Review of a minibinder against a hemerythrin-like protein

The starting design is a 64-residue helical minibinder whose second and third helices lie against a largely helical face of the hemerythrin-like domain-containing protein from Methylovorus sp. MM2. The structures and binding outcomes here are all predictions, with no experimental affinity data behind them.

Target sequence: MGHDLSETHPAKYLMGNHELVKELFKEYGILADRNVTEGKMLVANQICAELTVHTEAEEALIYPLAETVINNETVLKEAKVMHLSAGDLIAQIQSMDPEDPLLDAKVFVLGKYIEYCFTQEERRVLPTILETSAVVELGIELKAREAALLNSLSDADGSTGPKKLKAATAKMIKH

Starting binder sequence: ELERLKREIRRIYEALAALGTPEARFFAEQARRLLEVKDREGLPDDDFERLVRIMSMALEVMSA

Co-folded model of the target and the binder:
């Protein structure tokens, strides 16, 4: 099957999203080191929203398909635990005062954990998924799901939804 | 320079808003907040420049 999957498959969208998230973590670290508190909290909010939406969409669309085509329960169980652990850190970060002495450390640890999670997913899950005949439809559904989740965080009257984001993360941790 | 970056983030805001999708609206709100933080002088110029670049990247992802 094609060697340049990034051009016509959901790989392009997923890799773009993974790259954006990695850049957000890098920027958080720079802002935290410079004591730019308003800037780092803006970035932290975006990190939490992106990860919550991305992980939920993957659990809804990617991992059910992976279960049918990847005959390795260990890979799938490890991915589930990684998503739960990341969700727990996200929920903690969302509850923290900007001046909490552990905030920057928790964001750093989440960032390293997410890099590992993305690497494992890209190595052990996505290659098989991207070879299926349904891959174009999957990419369309993934983008639509993430869009719908992001919209639900912003609620109907246009206000930002920090409470809604906390609730979405809490649901992710329950499973 | 600073005025060029402010023009750029406003352009990114308008492009995201013009996409008309819920996800683009979320990122448009983030771009608007970035400019507000900068206008309050809550963000050094170098940090603002990097964040404008990240918002440009977000626009690119949303446009794919």
């Amino acid at each position: 099957m094609g060697h340049d999957l990034s051009e016509t498959h959901p790989a392009k969208y997923l890799m773009g999203n993974h790259e954006l998230v990695k850049e957000l973590f890098k920027e958080y670290g720079i802002l935290a080191d410079r004591n730019v508190t308003e800037g780092k909290m803006l970035v932290a909010n975006q990190i939490c929203a992106e990860l919550t939406v991305h992980t939920e969409a993957e659990e809804a669309l990617i991992y059910p398909l992976a279960e049918t085509v990847i005959n390795n329960e260990t890979v799938l169980k490890e991915a589930k635990v990684m998503h739960l652990s990341a969700g727990d850190l996200i929920a903690q970060i969302q509850s923290m005062d900007p001046e909490d002495p552990l905030l920057d450390a928790k964001v750093f640890v989440l960032g390293k954990y997410i890099e590992y999670c993305f690497t494992q997913e890209e190595r052990r899950v996505l290659p098989t998924i991207l070879e299926t005949s349904a891959v174009v439809e999957l990419g369309i559904e993934l983008k639509a799901r993430e869009a719908a989740l992001l919209n639900s965080l912003s609620d109907a009257d246009g206000s930002t939804g920090p409470k809604k984001l906390k609730a979405a993360t809490a649901k992710m941790i329950k499973h | 320079e600073l005025e060029r970056l402010k023009r750029e983030i406003r352009r990114i805001y308008e492009a995201l808003a013009a996409l008309g999708t819920p996800e683009a609206r979320f990122f448009a709100e983030q771009a608007r907040r970035l400019l507000e933080v900068k206008d309050r002088e809550g963000l050094p110029d170098d940090d603002f420049e990097r964040l404008v670049r990240i918002m440009s990247m977000a626009l690119e992802v949303m446009s794919a």

On the binder's second helix, P22, E23 and F26 gather around the target's A147, L150 and N151. Binder F27 meets target Q46 and E50, R33 and L34 cover target L42, and R40 pairs with target E38. On the third helix, D47 and R50 form salt bridges with target R34 and E27, while I54, M57, A58 and V61 follow the target helix from E27 back to Y13. Mutated positions always belong to the binder, and each variant is compared with the parent sequence, the best design up to that point.

1. The first variant changes D to F at position 47, on the third helix. The aspartate rests against target L31 and forms a salt bridge with target R34, though it also sits near the like-charged E27. The variant is predicted to bind far worse and is dropped. It cannot be placed on the target with confidence, perhaps because a bulky, uncharged ring cannot stand in for the partner of R34.

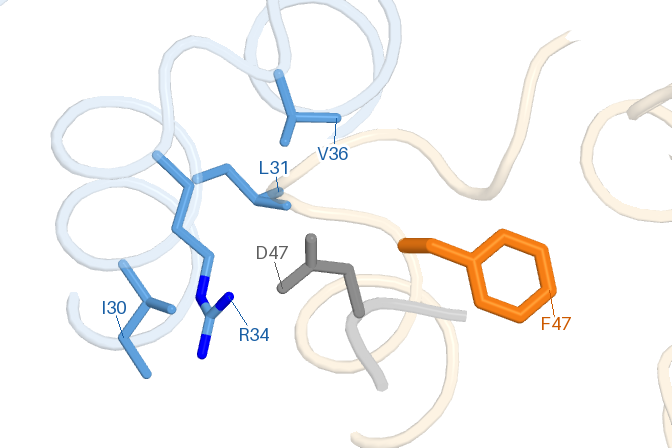
D to F at position 47, with the variant overlaid on the parent's pose, showing the old side chain in gray, the new in orange, and target I30, L31, R34 and V36 in blue. The close-ups each come from a single predicted structure, whose polar contacts are dashed; the text follows the consensus of the predictions, so the two can differ.

2. E to M at position 23, on the second helix, comes with A to W at position 64, the C-terminus. The glutamate touches target A147 and L150, and the alanine makes a backbone hydrogen bond to target K143. Predicted binding is about the same, so the parent sequence stays. Both residues keep their contacts, M23 adds target E146, and W64 spreads over target H9, P10, K12 and Y13, hydrogen bonding to the H9 backbone. The extra contact area brings no evident net benefit.

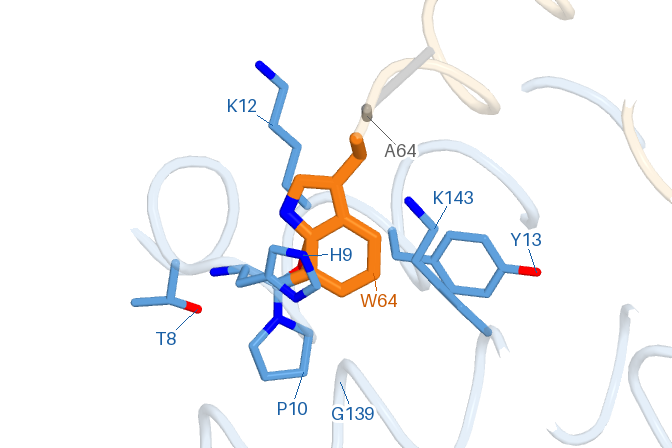
A to W at position 64, with target H9, P10, K12, Y13 and K143 among the residues drawn.

3. This variant changes R to F at position 32, a second-helix site with no consistent contact with the target. It outperforms in silico and becomes the parent sequence. The ring lies against A168, K171 and M172 near the target's C-terminus, and binder P22 gains target A147. Burying an aromatic face against these largely nonpolar surfaces may explain the gain.

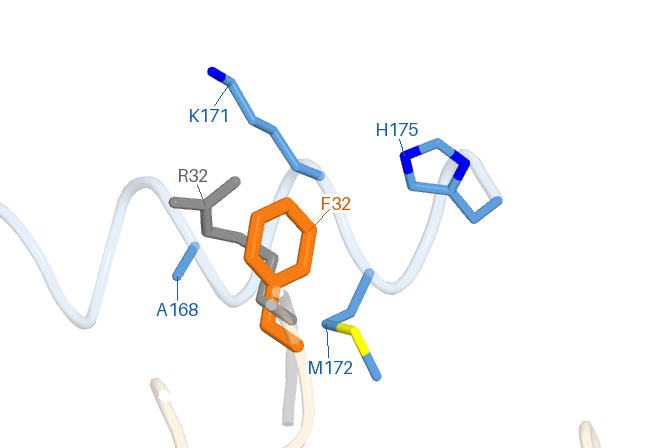
R to F at position 32, with target A168, K171, M172 and H175.

4. Two second-helix residues change, R to Y at position 33 and E to Y at position 41. In the parent sequence, R33 touches target L42 and pairs with target E38, while E41 lies against that same E38 despite their like charges. The variant is a much poorer predicted binder and is discarded. No reliable bound arrangement emerges. Losing the salt bridge or crowding this patch with rings could be responsible, but the mutations cannot be separated.

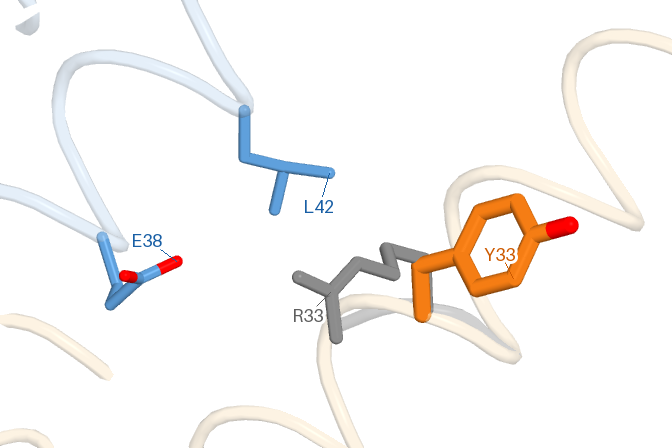
R to Y at position 33, with the variant overlaid on the parent's pose, beside target E38 and L42.

5. F to W at position 26 is paired with D to E at position 47. The phenylalanine contacts target A49 and L150, and the aspartate is still paired with target R34. Predicted binding is far weaker, and neither mutation is kept. The model finds no convincing placement for the binder. Both mutations preserve chemical character while adding size, so a close fit may matter at one or both sites.

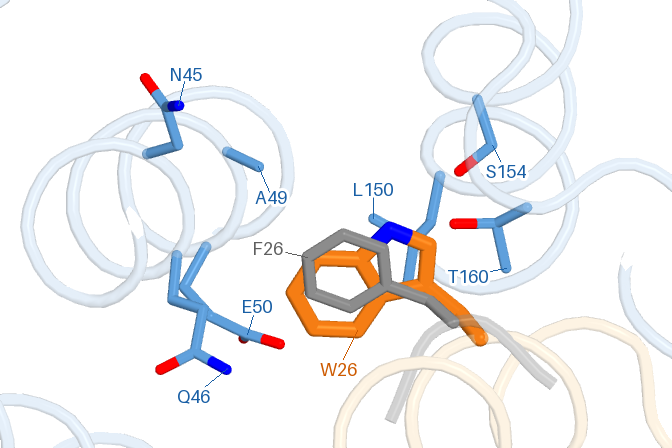
F to W at position 26, with target Q46, A49, E50 and L150 among its surroundings.

6. The next variant combines Y to I at position 13, on the first helix, with L to W at position 34, on the second. The binder's tyrosine hydrogen bonds to target T169 and the L165 backbone and touches M172, while the leucine lies on target L42. The variant underperforms in silico and is set aside. I13 loses hold of the target, and W34 still touches L42 without finding a new partner. The lost hydrogen bonds are a plausible cause, though the tryptophan's bulk may contribute.

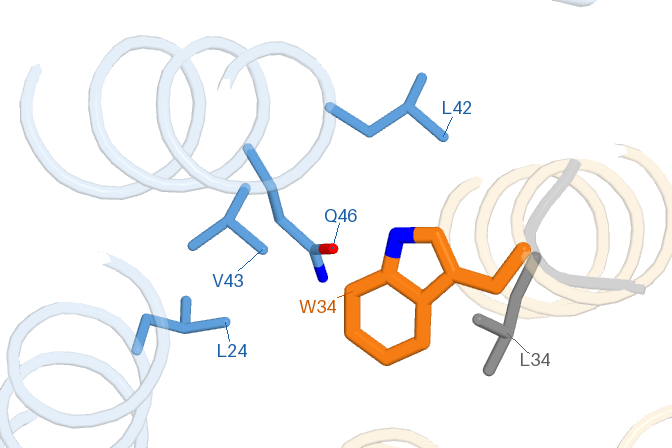
L to W at position 34, with target L24, L42, V43 and Q46.

7. Here the mutations are E to N at position 23 and E to D at position 41. Binder E23 hydrogen bonds to target Y13 and touches L150, but sits near the acidic E146. Binder E41 is similarly close to target E38. This variant is predicted to bind better, and both mutations enter the parent sequence. N23 keeps the old hydrogen bond and L150 contact and adds target A147, while the shorter D41 withdraws from the interface. Each removes a like-charge encounter, so either or both may account for the improvement.

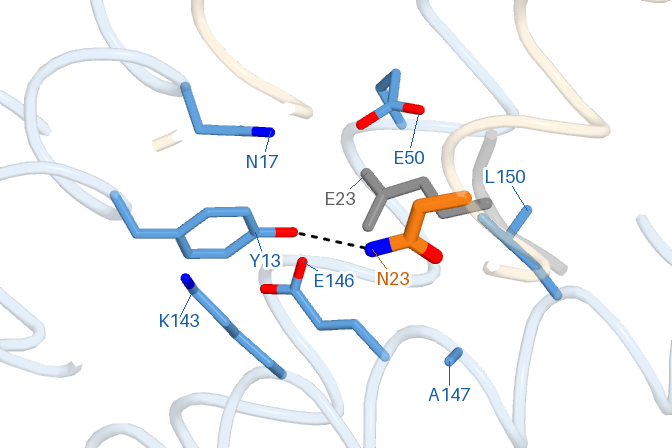
E to N at position 23, with target Y13, E146, A147 and L150 among the residues drawn.

8. This variant changes N to R at position 23, where the asparagine bonds to target Y13 and touches A147 and L150. It is predicted to bind much more tightly and becomes the parent sequence. The arginine forms salt bridges with target E50 and E146 and hydrogen bonds with Y13 and N17, while its backbone bonds to that of A147. The binder also settles differently, bringing L34 onto target G39 and K38 to target E27. A long, positive side chain probably suits this site because it can span acidic and polar groups on separate target helices.

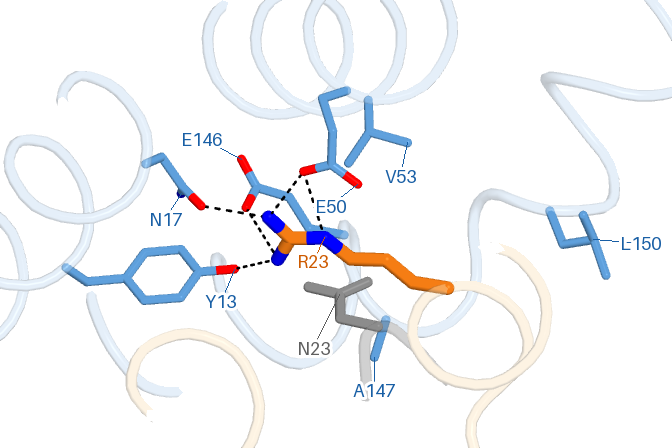
N to R at position 23, with target Y13, N17, E50, V53, E146, A147 and L150.

9. The mutation is R to K at position 40, where the arginine pairs with target E38 late in the second helix. The variant underperforms by a wide margin in silico and is not retained. Lysine fails to maintain contact with the target, and the binder moves, losing the K38 bridge to target E27 and the L34 contact with target G39. Positive charge alone seems insufficient, and arginine's reach and broad hydrogen-bonding tip may be what holds E38.

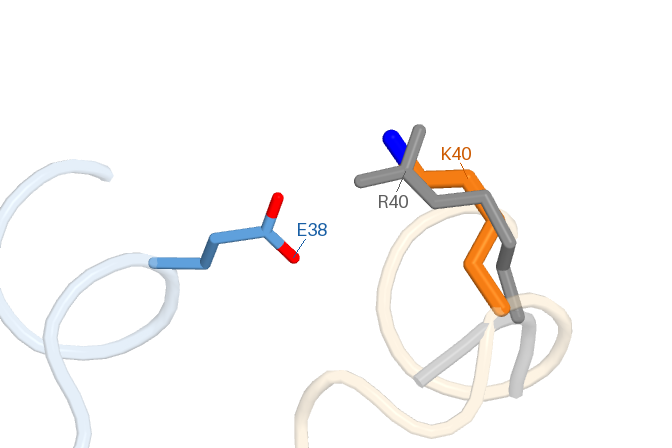
R to K at position 40, with the parent overlaid on the variant's pose, beside target E38.

10. P to M at position 22 accompanies R to H at position 40. The proline starts the second helix against target A148 and L150, and the arginine pairs with target E38. The result is a far poorer predicted binder, leaving the parent sequence in place. M22 retains only L150, H40 does not engage the target, and binder L43 loses target V36. The missing E38 bridge echoes variant 9, although replacing the proline may carry its own cost.

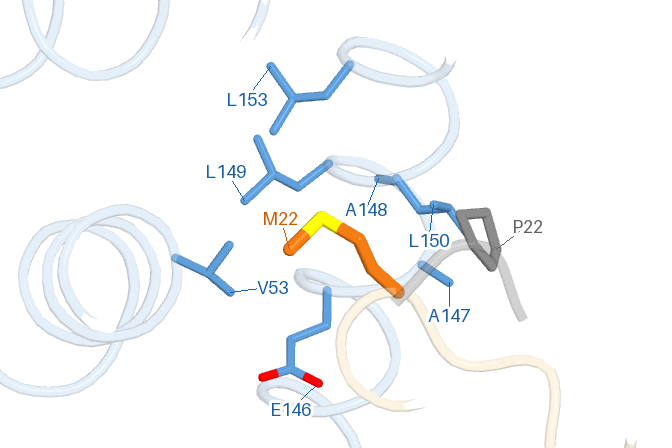
P to M at position 22, with target A147, A148 and L150 among the nearby residues.

11. Two arginines are replaced, R to G at position 40 and R to T at position 50. The former pairs with target E38. The latter pairs with target E27 and touches I30, but lies near the positive R34. This variant is predicted to bind worse and is dropped. The binder adopts a different orientation, with G40 out of contact and T50 against target V36. Losing the salt bridges probably matters, but the rearrangement obscures each mutation's share.

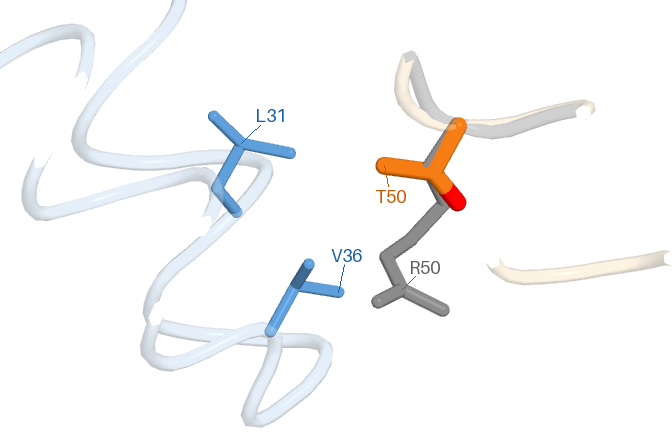
R to T at position 50, with the parent overlaid on the variant's pose, beside target L31 and V36.

12. The variant changes M to I at position 57, where the methionine stretches from the third helix across target E19, L20 and E23. It is predicted to bind far more weakly, so methionine stays. Isoleucine reaches only L20, and more distant contacts with target E27, V36 and G39 are lost. A shorter, branched side chain seems unable to cover the same stretch of helix.

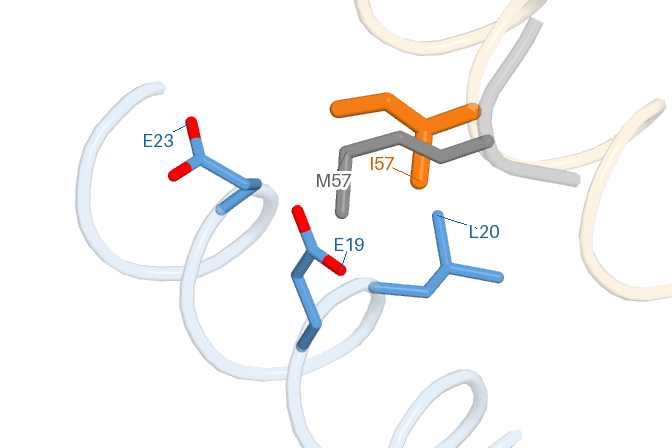
M to I at position 57, with target E19, L20 and E23.

13. Next is T to I at position 21, in the loop before the second helix, where the threonine touches target A147. The variant is a much poorer predicted binder and is discarded. Isoleucine does not keep the contact, but that alone hardly explains so large a change. The threonine hydroxyl may help cap the helix that carries R23.

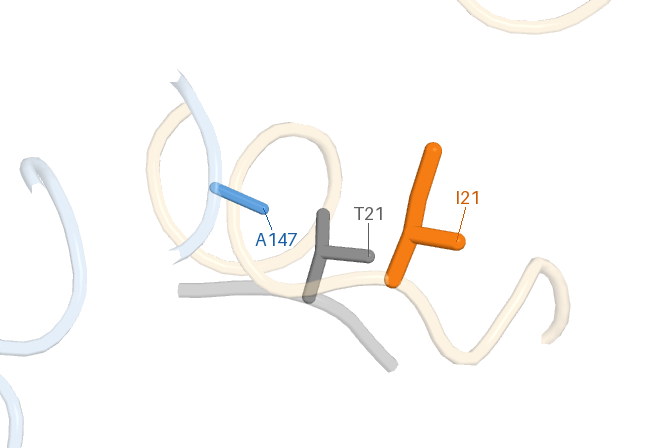
T to I at position 21, beside target A147.

14. This variant changes R to F at position 23, where the arginine links target Y13, N17, E50, E146 and A147. Predicted binding is far worse, and arginine is retained. The complex can no longer be modelled with confidence. Phenylalanine offers neither charge nor side-chain hydrogen bonds, which fits a site that favors a cationic donor.

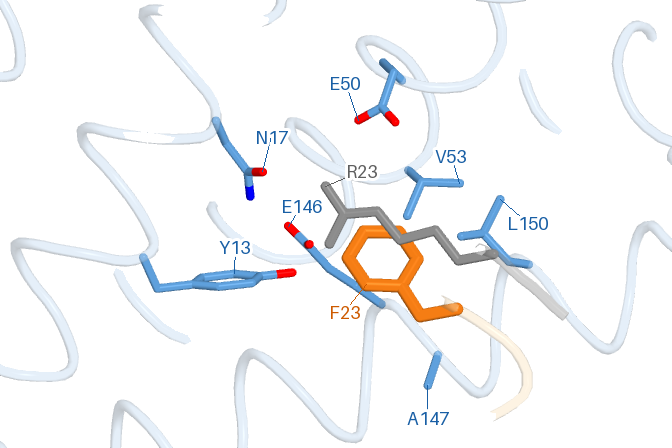
R to F at position 23, with target Y13, N17, E50, V53, E146, A147 and L150.

15. The mutation is L to V at position 34, whose leucine lies against target G39 and L42. The variant falls far behind the parent sequence in silico and is not kept. Valine only grazes L42, and the salt bridges from binder K38 and R53 to target E27 and E23 disappear. The shorter side chain probably leaves this patch underfilled.

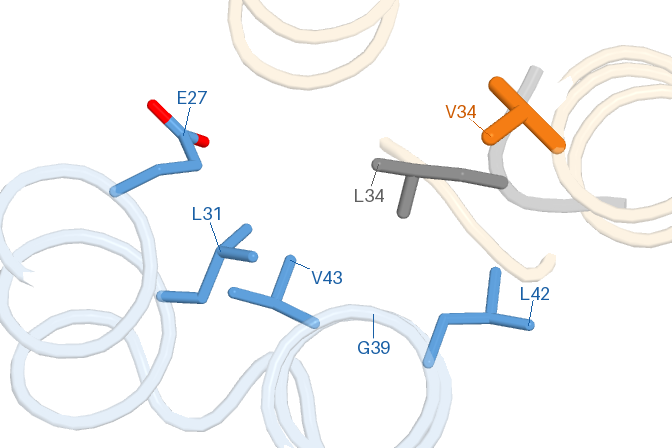
L to V at position 34, with target E27, L31, G39, L42 and V43.

16. F to Y at position 26 is combined with R to Y at position 33. The phenylalanine contacts target Q46, A49 and L150, and the arginine now touches only target L42. The variant is predicted to bind more weakly, and the parent sequence stands. The binder slides, with Y26 keeping A49 but trading Q46 and L150 for target T160, while Y33 stays on L42. The added hydroxyl may fit poorly at position 26, though neither mutation is tested alone.

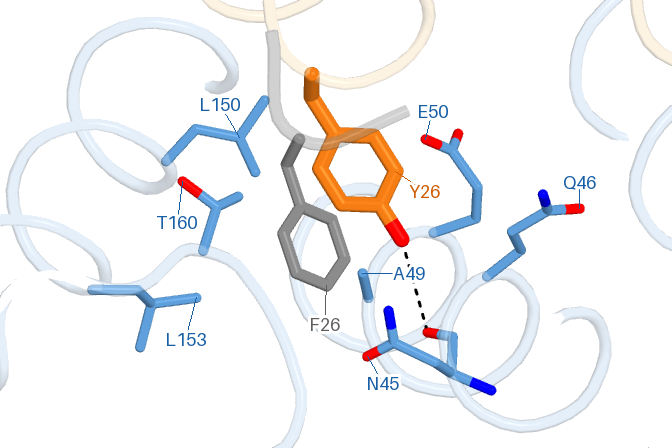
F to Y at position 26, with target Q46, A49, L150 and T160 among the residues drawn.

The best design is variant 8, which is predicted to bind far better than the starting design. It carries E to R at position 23, R to F at position 32 and E to D at position 41.

Final binder sequence: ELERLKREIRRIYEALAALGTPRARFFAEQAFRLLEVKDRDGLPDDDFERLVRIMSMALEVMSA

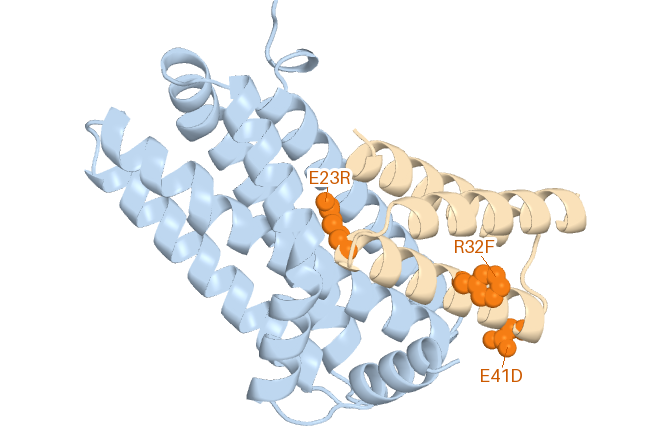
The final complex, with the target in pale blue, the binder in pale orange and the side chains that differ from the start as orange spheres.

Against this target, the predictions favor arginine at binder position 23, between target E50 and E146, and at position 40, facing target E38, where even lysine does poorly. They favor leucine at 34 to cover target G39 and L42, and a long, flexible methionine at 57 across target E19, L20 and E23. Threonine at 21 and aspartate at 47, opposite target R34, are also worth preserving.

Support for F26 against target A49 and L150, and for P22, R33, R50 and D41, is less direct because these positions change only in pairs. Phenylalanine at 32 helps when introduced, but its contacts do not persist in the final model, so its role is uncertain.

The predictions argue against aromatic rings at positions 23 and 47, shorter branched residues at 34 and 57 and, more tentatively, acids placed close to target E38 or E146. Overall, they favor side chains that complement the target's charges and have the length and shape to reach their partners.